# Shaping a minibinder for a Sphingobium PqqD family protein

A methionine on a β-strand marks the binding site of the target, an HPr-rel-A system PqqD family protein from Sphingobium. It shares the site with several aliphatic side chains and an acidic loop.

Target sequence: MTAERRYHQDSNAALCVLEDITLLYHRSSGQTHMVISPVPEILDALGEDDSPVTAAQVHARLERRYDLGEPEQAIAEIEAHLAGLTALGVVRRA

Starting binder, 88 residues: SLGISLKRLKEILEKHAKKIMKELFKDFDISEEEIEKYAEEFLEKFKKGIKKIEESKSKERILSMTFEFYDEDGDKIVPINFVIEVFN

Predicted complex (target, then binder):
Amino acid sequence: MTAERRYHQDSNAALCVLEDITLLYHRSSGQTHMVISPVPEILDALGEDDSPVTAAQVHARLERRYDLGEPEQAIAEIEAHLAGLTALGVVRRA
Amino acid sequence: SLGISLKRLKEILEKHAKKIMKELFKDFDISEEEIEKYAEEFLEKFKKGIKKIEESKSKERILSMTFEFYDEDGDKIVPINFVIEVFN
């Protein structure tokens, strides 16, 4: 484990909250994605500043407001979401 | 992640389809009548996608749909791609 993946939010995404779901409009691709918790929360934590961050750092930011349970498992779940968001172009790897 | 039930998702989309279309097309000059038409088309295609998932035997229940809308001149307006984890 010599290198950690770091992520930052693509600045061209917009959010529309609709009760339990949120629309993510990605201006660069012109695509809209429908997401649910914990994705909006991860994106909010990711966007706290412009610095690329690791899944563990996202976890630390989220832990301030939420009970995430077992840390190792929670970080792995956050990593999976970040990977999916990267595949969609909403999140970028540093 | 837990996902959202198909029943709950239908309820939200039926209630807010016009709001969704208004938000997606807010930078375009389209009429209220067009918004309502697009909302109906969106819901119909979405319900077909849900039905296909309900008939599927796959463990992974990811709804992925792309919508294309066209103006009166036949020019394509924004494509919409929905990717969401759902469960029954």
């Amino acid at each position: 484990m010599t290198a950690e993946r770091r992520y930052h939010q693509d600045s061209n995404a917009a959010l529309c909250v609709l009760e339990d779901i949120t629309l993510l409009y990605h201006r660069s691709s012109g695509q809209t994605h429908m997401v649910i918790s914990p994705v909006p929360e991860i994106l909010d934590a990711l966007g706290e500043d412009d610095s690329p961050v690791t899944a563990a750092q996202v976890h630390a930011r989220l832990e301030r407001r939420y009970d995430l349970g077992e840390p190792e498992q929670a970080i792995a779940e956050i990593e999976a979401h970040l990977a999916g968001l990267t595949a969609l172009g909403v999140v970028r790897r540093a | 992640s837990l996902g959202i039930s198909l029943k709950r998702l239908k309820e939200i989309l039926e209630k807010h389809a016009k709001k969704i279309m208004k938000e997606l097309f807010k930078d375009f000059d389209i009429s209220e009548e067009e918004i309502e038409k697009y909302a109906e088309e969106f819901l119909e295609k979405f319900k077909k996608g849900i039905k296909k998932i309900e008939e599927s035997k796959s463990k992974e229940r990811i709804l992925s749909m792309t919508f294309e809308f066209y103006d009166e001149d036949g020019d394509k307006i924004v494509p919409i791609n929905f990717v969401i984890e759902v469960f029954n």

All structures and binding effects described here are computed, and none is measured. Changes always refer to the binder, and target residues are labelled as such. Each round modifies the incumbent, the best design so far.

At the start, the binder's first helix forms salt bridges from R8 to target E19 and D20, and lays I20 against target L18 and L23. Its second strand pairs with the backbone of target T32 through N81. Helix and strand converge on the methionine, target M34, which meets binder L13, F82 and I84.

## Round 1: P79I

In a word, the prediction for P79I is "better". On the second strand, P79 only grazes target G30, Q31 and T32. I79 makes backbone hydrogen bonds with target G30 and T32 and rests against target Q31. Proline lacks an amide hydrogen and restricts the backbone, so its removal probably lets the strand pairing extend. This variant becomes the incumbent.

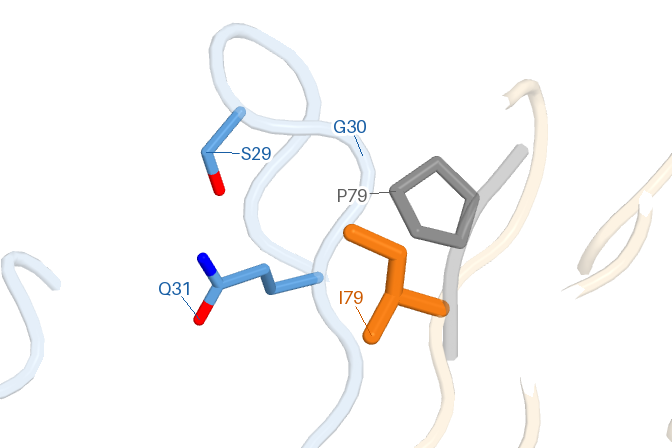
P79I beside target S29, G30 and Q31, with the old side chain gray, the new one orange and target residues blue. In every panel, a dashed line is a polar contact in that particular model; the description keeps to bonds found in a majority of the models.

## Round 2: R8Q+L24Q

According to the prediction, R8Q+L24Q makes the binder far worse at holding the target. In the incumbent's first helix, R8 pairs with target E19 and D20, while L24 lies against target Y25 and T32. The variant cannot be placed reliably, so its contacts are unknown. Losing the positive charge, the nonpolar packing or both could be responsible. The incumbent stays.

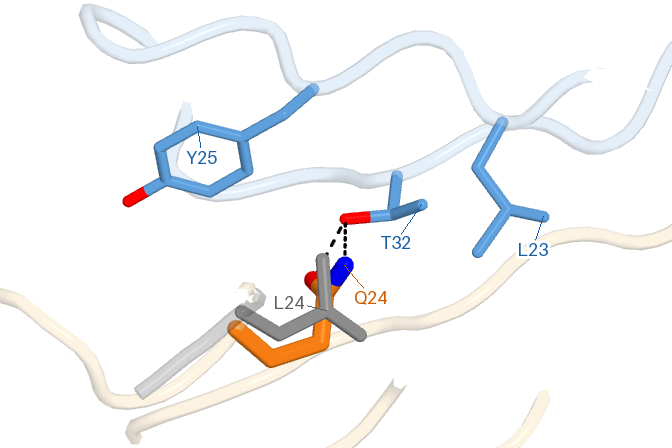
L24Q with target L23, Y25 and T32.

## Round 3: R8E+E23K+K26R+F82Y

If R8E+E23K+K26R+F82Y goes ahead, the incumbent is expected to remain by far the better binder. Beforehand, R8 engages the acidic loop, E23 touches target C16, loop residue K26 sits near the like-charged target R27, and F82 covers target M34. No dependable complex emerges afterwards. E8 may repel the acidic loop, and the Y82 hydroxyl may suit methionine poorly, but the effects cannot be separated. All four changes are dropped.

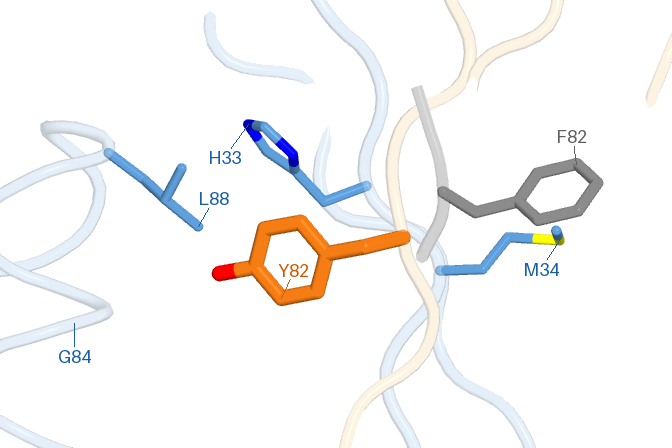
F82Y with target H33, M34, G84 and L88.

## Round 4: L13F+H16T+E36K+I79V

The L13F+H16T+E36K+I79V variant is predicted to bind more weakly than the incumbent. It alters L13 on target M34, H16 on target L18 and E19, and the strand-pairing I79; E36, on the second helix, has no lasting contact. The new arrangement is uncertain. Phenylalanine might crowd the interface, or threonine might be too short to keep the hydrogen bond to target E19. The incumbent stands.

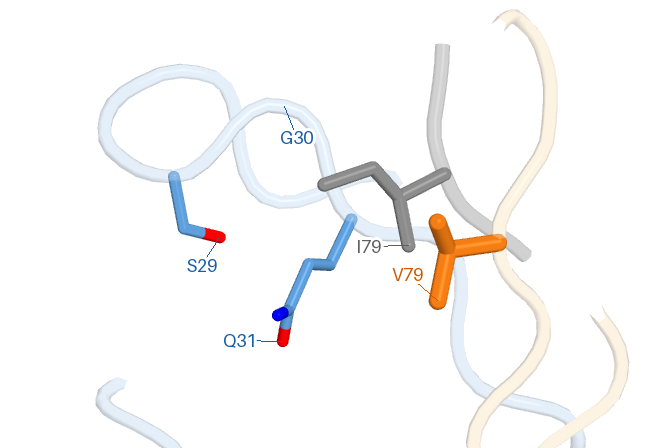
I79V with target S29, G30 and Q31.

## Round 5: G3D+F82Y

Against the target, G3D+F82Y makes for a much worse predicted binder. Loop residue G3 previously brushes target I36, and F82 rests on target M34; the variant has no trustworthy placement. A second large loss involving F82Y casts suspicion on its hydroxyl, although replacing a flexible glycine with a charged residue could also matter. Neither change is kept.

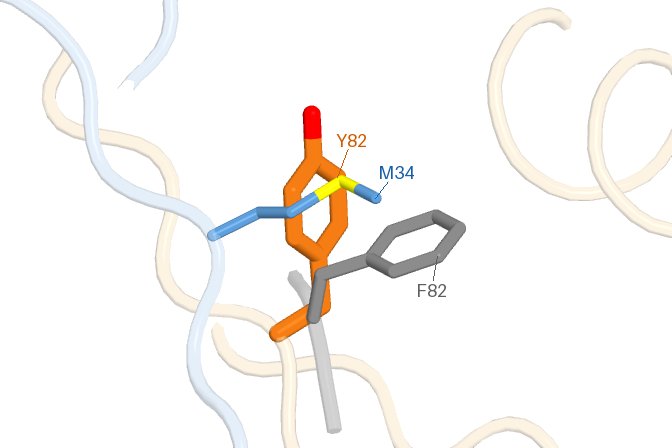
F82Y beside target M34.

## Round 6: K47Y+V83N

The one-word verdict on K47Y+V83N, as computed, is "better". Position 47, on the second helix, has no stable target contact in either form. On the strand, N83 just reaches target M34, where V83 has no regular contact. The benefit may be indirect: I4 gains packing against target I36, E23 a hydrogen bond to target Y25, and N81 one to the backbone of target T32. Both changes carry forward.

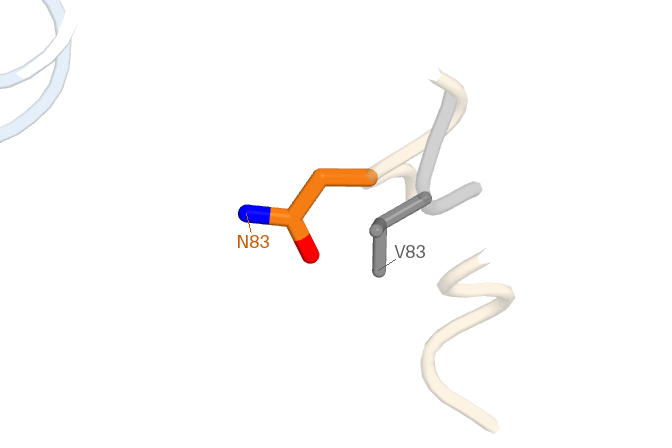
V83N, with no target residue close enough to draw.

## Round 7: I12A+L13F

The prediction has I12A+L13F holding the target far less well. I12 spans target E19, D20 and I21, whereas A12 scarcely reaches target I21. Next along the helix, F13 meets target L18 and L23 instead of target M34. The binder shifts, I4 moves from target I36 to target I21 and M34, and H16 loses its hydrogen bond to target E19. Redistributing bulk plausibly unseats the helix, and the pair is discarded.

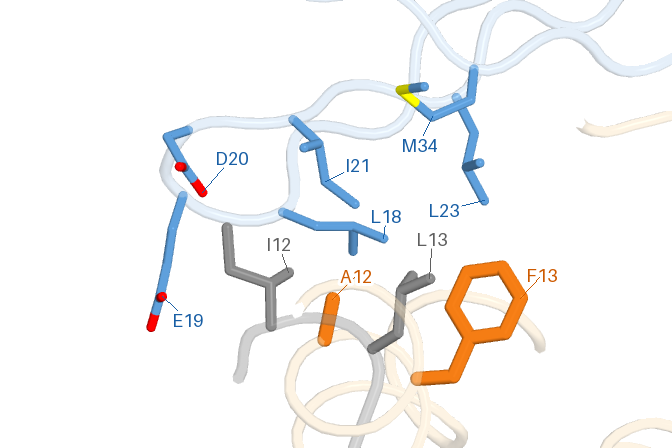
I12A+L13F with target L18, E19, D20, I21, L23 and M34.

## Round 8: L2M+H16Y

With L2M+H16Y in place, the incumbent is predicted to be outperformed. Y16 keeps the histidine's hydrogen bond to target E19 and adds packing against target L18 and E19. In the loop, M2 lightly touches target I36 and S37, where L2 has no persistent contact. I12 loses contact with target E19, and I84 with target V35. Tyrosine's larger ring and polar tip offer a likely explanation, though the change is not tested alone. Both are adopted.

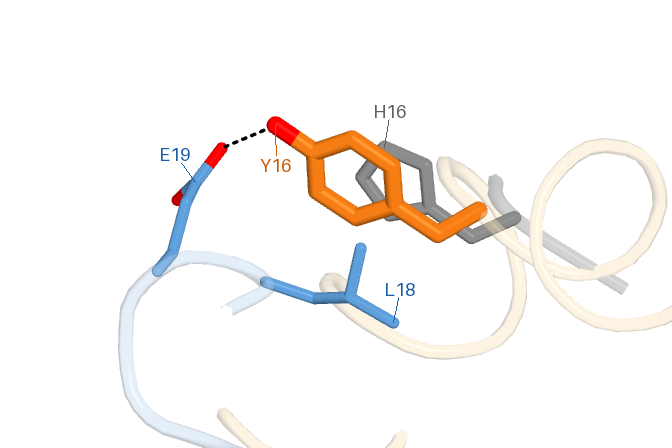
H16Y with target L18 and E19.

## Round 9: S1V+I12K+L24Y+F82L

As modelled, the S1V+I12K+L24Y+F82L variant is a weaker binder than the incumbent. K12 forms salt bridges with target E19 and D20, and Y24 exchanges packing on target T32 for a hydrogen bond. However, the binder moves, R8 loses its bridge to target E19, and L82 meets target T32 instead of target M34. V1 also loses the serine's faint contacts. The new polar interactions apparently fail to repay what is displaced, and the incumbent remains.

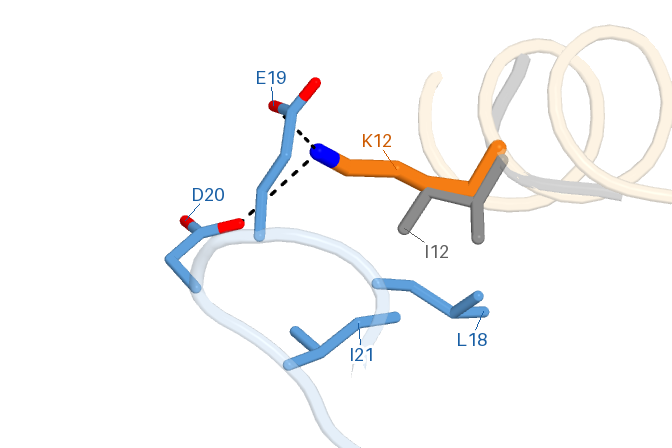
I12K with target L18, E19, D20 and I21, the old binder laid onto the new pose.

## Round 10: I12L+E85P

I12L+E85P makes for a better predicted binder of the target. L12 keeps target D20 and I21 and recovers contact with target E19. At the strand's end, P85 sits against target I36, which E85 only skims. Packing also appears between I80 and target T32, among other places, although R8 no longer packs against target D20. A nonpolar ring plausibly suits isoleucine better than a carboxylate does, but the credit belongs to the pair. Both enter the incumbent.

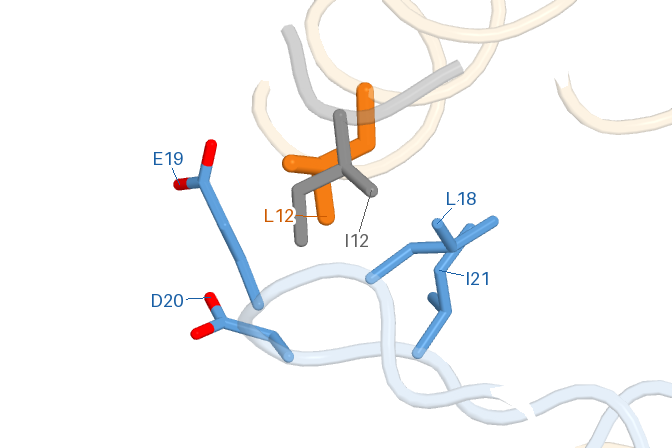
I12L with target L18, E19, D20 and I21.

## Round 11: E40D

Summed up in a word, the predicted effect of E40D is "neutral". This second-helix position keeps its charge and has no sustained target contact before or after. The incumbent keeps E40.

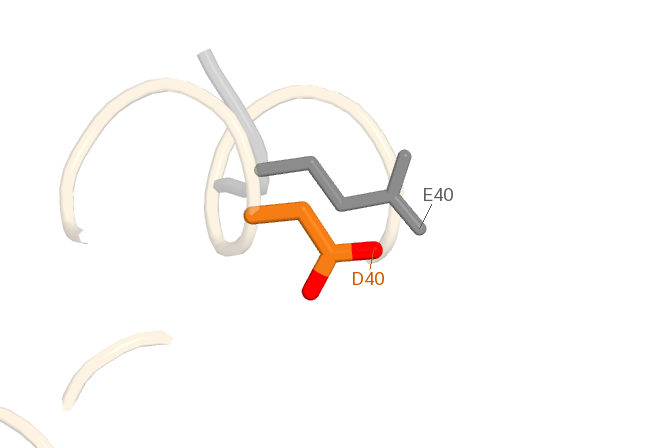
E40D, with no target residue near enough to show.

## Round 12: G3K+E23M+S64K+I80L

According to the calculation, G3K+E23M+S64K+I80L improves the binder's hold on the target. The changed positions keep their partners: M23 lies on target C16 and L23, L80 meets target T32, and K3 grazes target I36. K64, on the first strand, stays out of contact. Elsewhere, M2 gains target P38 and I84 trades target V35 for target M34, while N81 loses a hydrogen bond to target T32. Methionine may suit its nonpolar neighbours better than glutamate, but the contacts single out no cause. All four are retained.

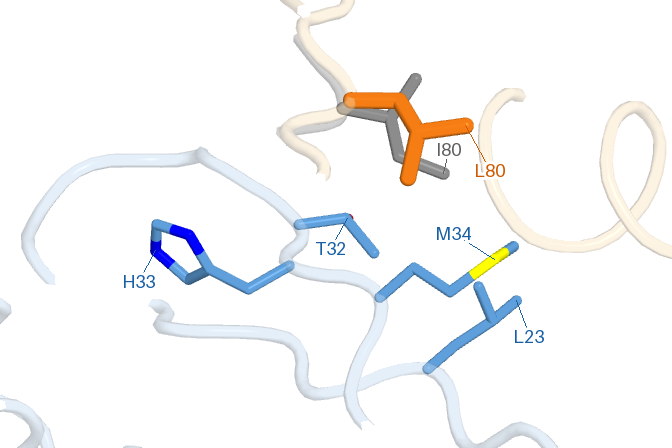
I80L with target L23, T32, H33 and M34.

## Round 13: G49E+L63F

If G49E+L63F is made, the incumbent is expected to be roughly matched. Neither position, on the second helix and first strand respectively, engages the target before or after. L13 loses contact with target M34 without evident cost. The changes are not carried forward.

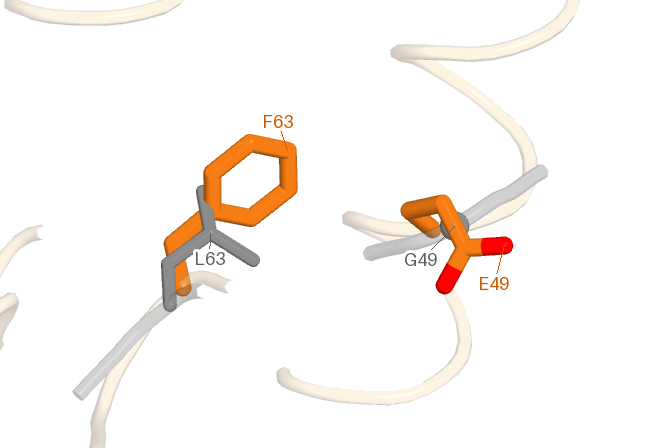
G49E+L63F, with no target residue close enough to draw.

## Round 14: I53A+I77L

The I53A+I77L variant is about equal to the incumbent in predicted binding. These positions, on the second helix and second strand, remain outside the interface, and a new contact between K26 and target Y25 brings no clear advantage. The incumbent is unchanged.

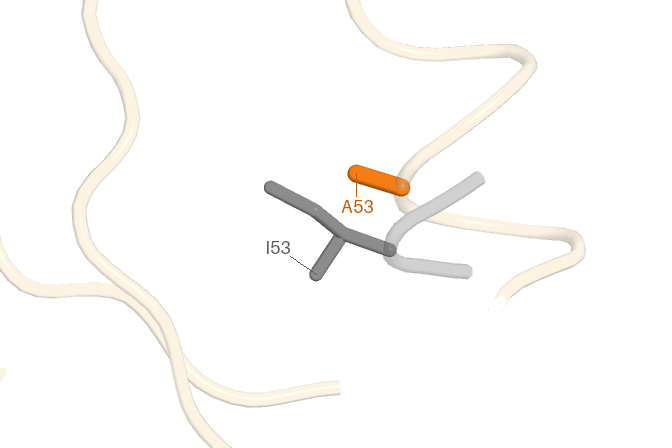
I53A, with no target residue near enough to show.

## Round 15: K3L+I20K

Against this target, K3L+I20K yields a far worse binder in the prediction. K3 is marginal to the interface, whereas I20 nestles against target L18 and L23. The variant finds no reliable position. Placing a charge against these leucines is the likelier cause, though K3L cannot be excluded. Both are rejected.

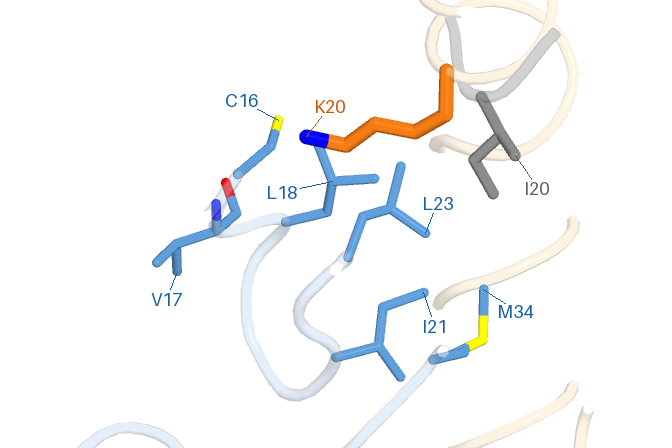
I20K with target C16, V17, L18, I21, L23 and M34, the variant laid onto the earlier design's pose.

## Round 16: L80T+P85W

For L80T+P85W, the computed verdict is simply "worse". T80 replaces leucine's packing on target T32 with a hydrogen bond and touches target Y25, while W85 loses proline's contact with target I36. The binder shifts, separating M2 from target P38, I4 from target I36 and L12 from target D20. Added polarity, added bulk or both may disturb the strand's fit. The incumbent stays.

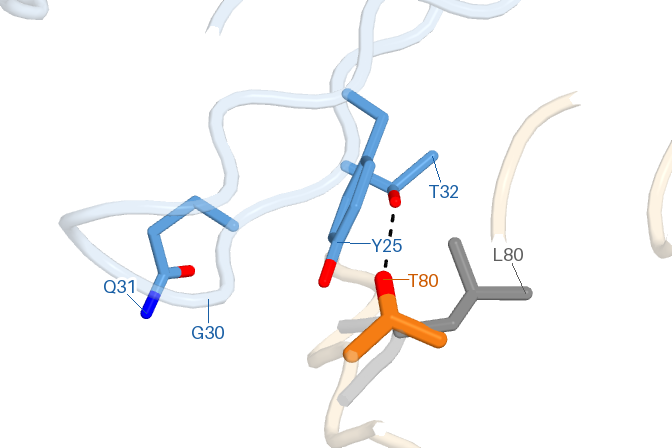
L80T with target Y25, G30, Q31 and T32, the old binder laid onto the new pose.

## The resulting design

The best design is that of round 12, carrying L2M+G3K+I12L+H16Y+E23M+K47Y+S64K+P79I+I80L+V83N+E85P. It is predicted to bind far better than the starting design, and its interface is modelled with confidence.

Final sequence: SMKISLKRLKELLEKYAKKIMKMLFKDFDISEEEIEKYAEEFLEKFYKGIKKIEESKSKERILKMTFEFYDEDGDKIVILNFNIPVFN

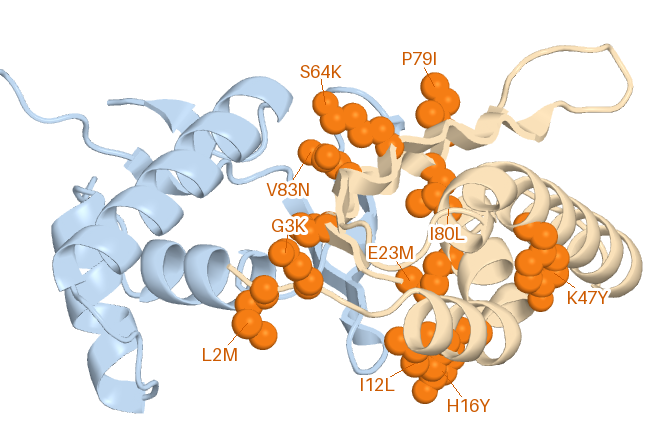
The final complex, with the target pale blue, the binder pale orange and side chains that differ from the start as orange spheres.

## What the target wants

The predictions favor a strand that pairs with the target's backbone at T32 and M34, here through binder I79 and N81. Nonpolar side chains complete the fit: L80 on target T32, F82 and I84 on target M34, and I4, I84 and P85 on target I36. Proline is disfavored at position 79, within the pairing, but acceptable at 85, beyond it.

On the helix, they favor positive R8 and K15 facing the acidic loop, leucine at 12 lying along it, and tyrosine at 16 both packing and hydrogen bonding to target E19. Nonpolar L13, I20, M23 and L24 cover the neighbouring target strands.

Most of these preferences are inferred from grouped changes. With that caveat, the predictions argue against removing the positive charge at binder position 8, shrinking or charging 12, placing large aromatics at 13 or 85, and adding polarity at 20, 24, 80 or 82. New salt bridges or hydrogen bonds bring no predicted net benefit here when the binder shifts away from its established packing.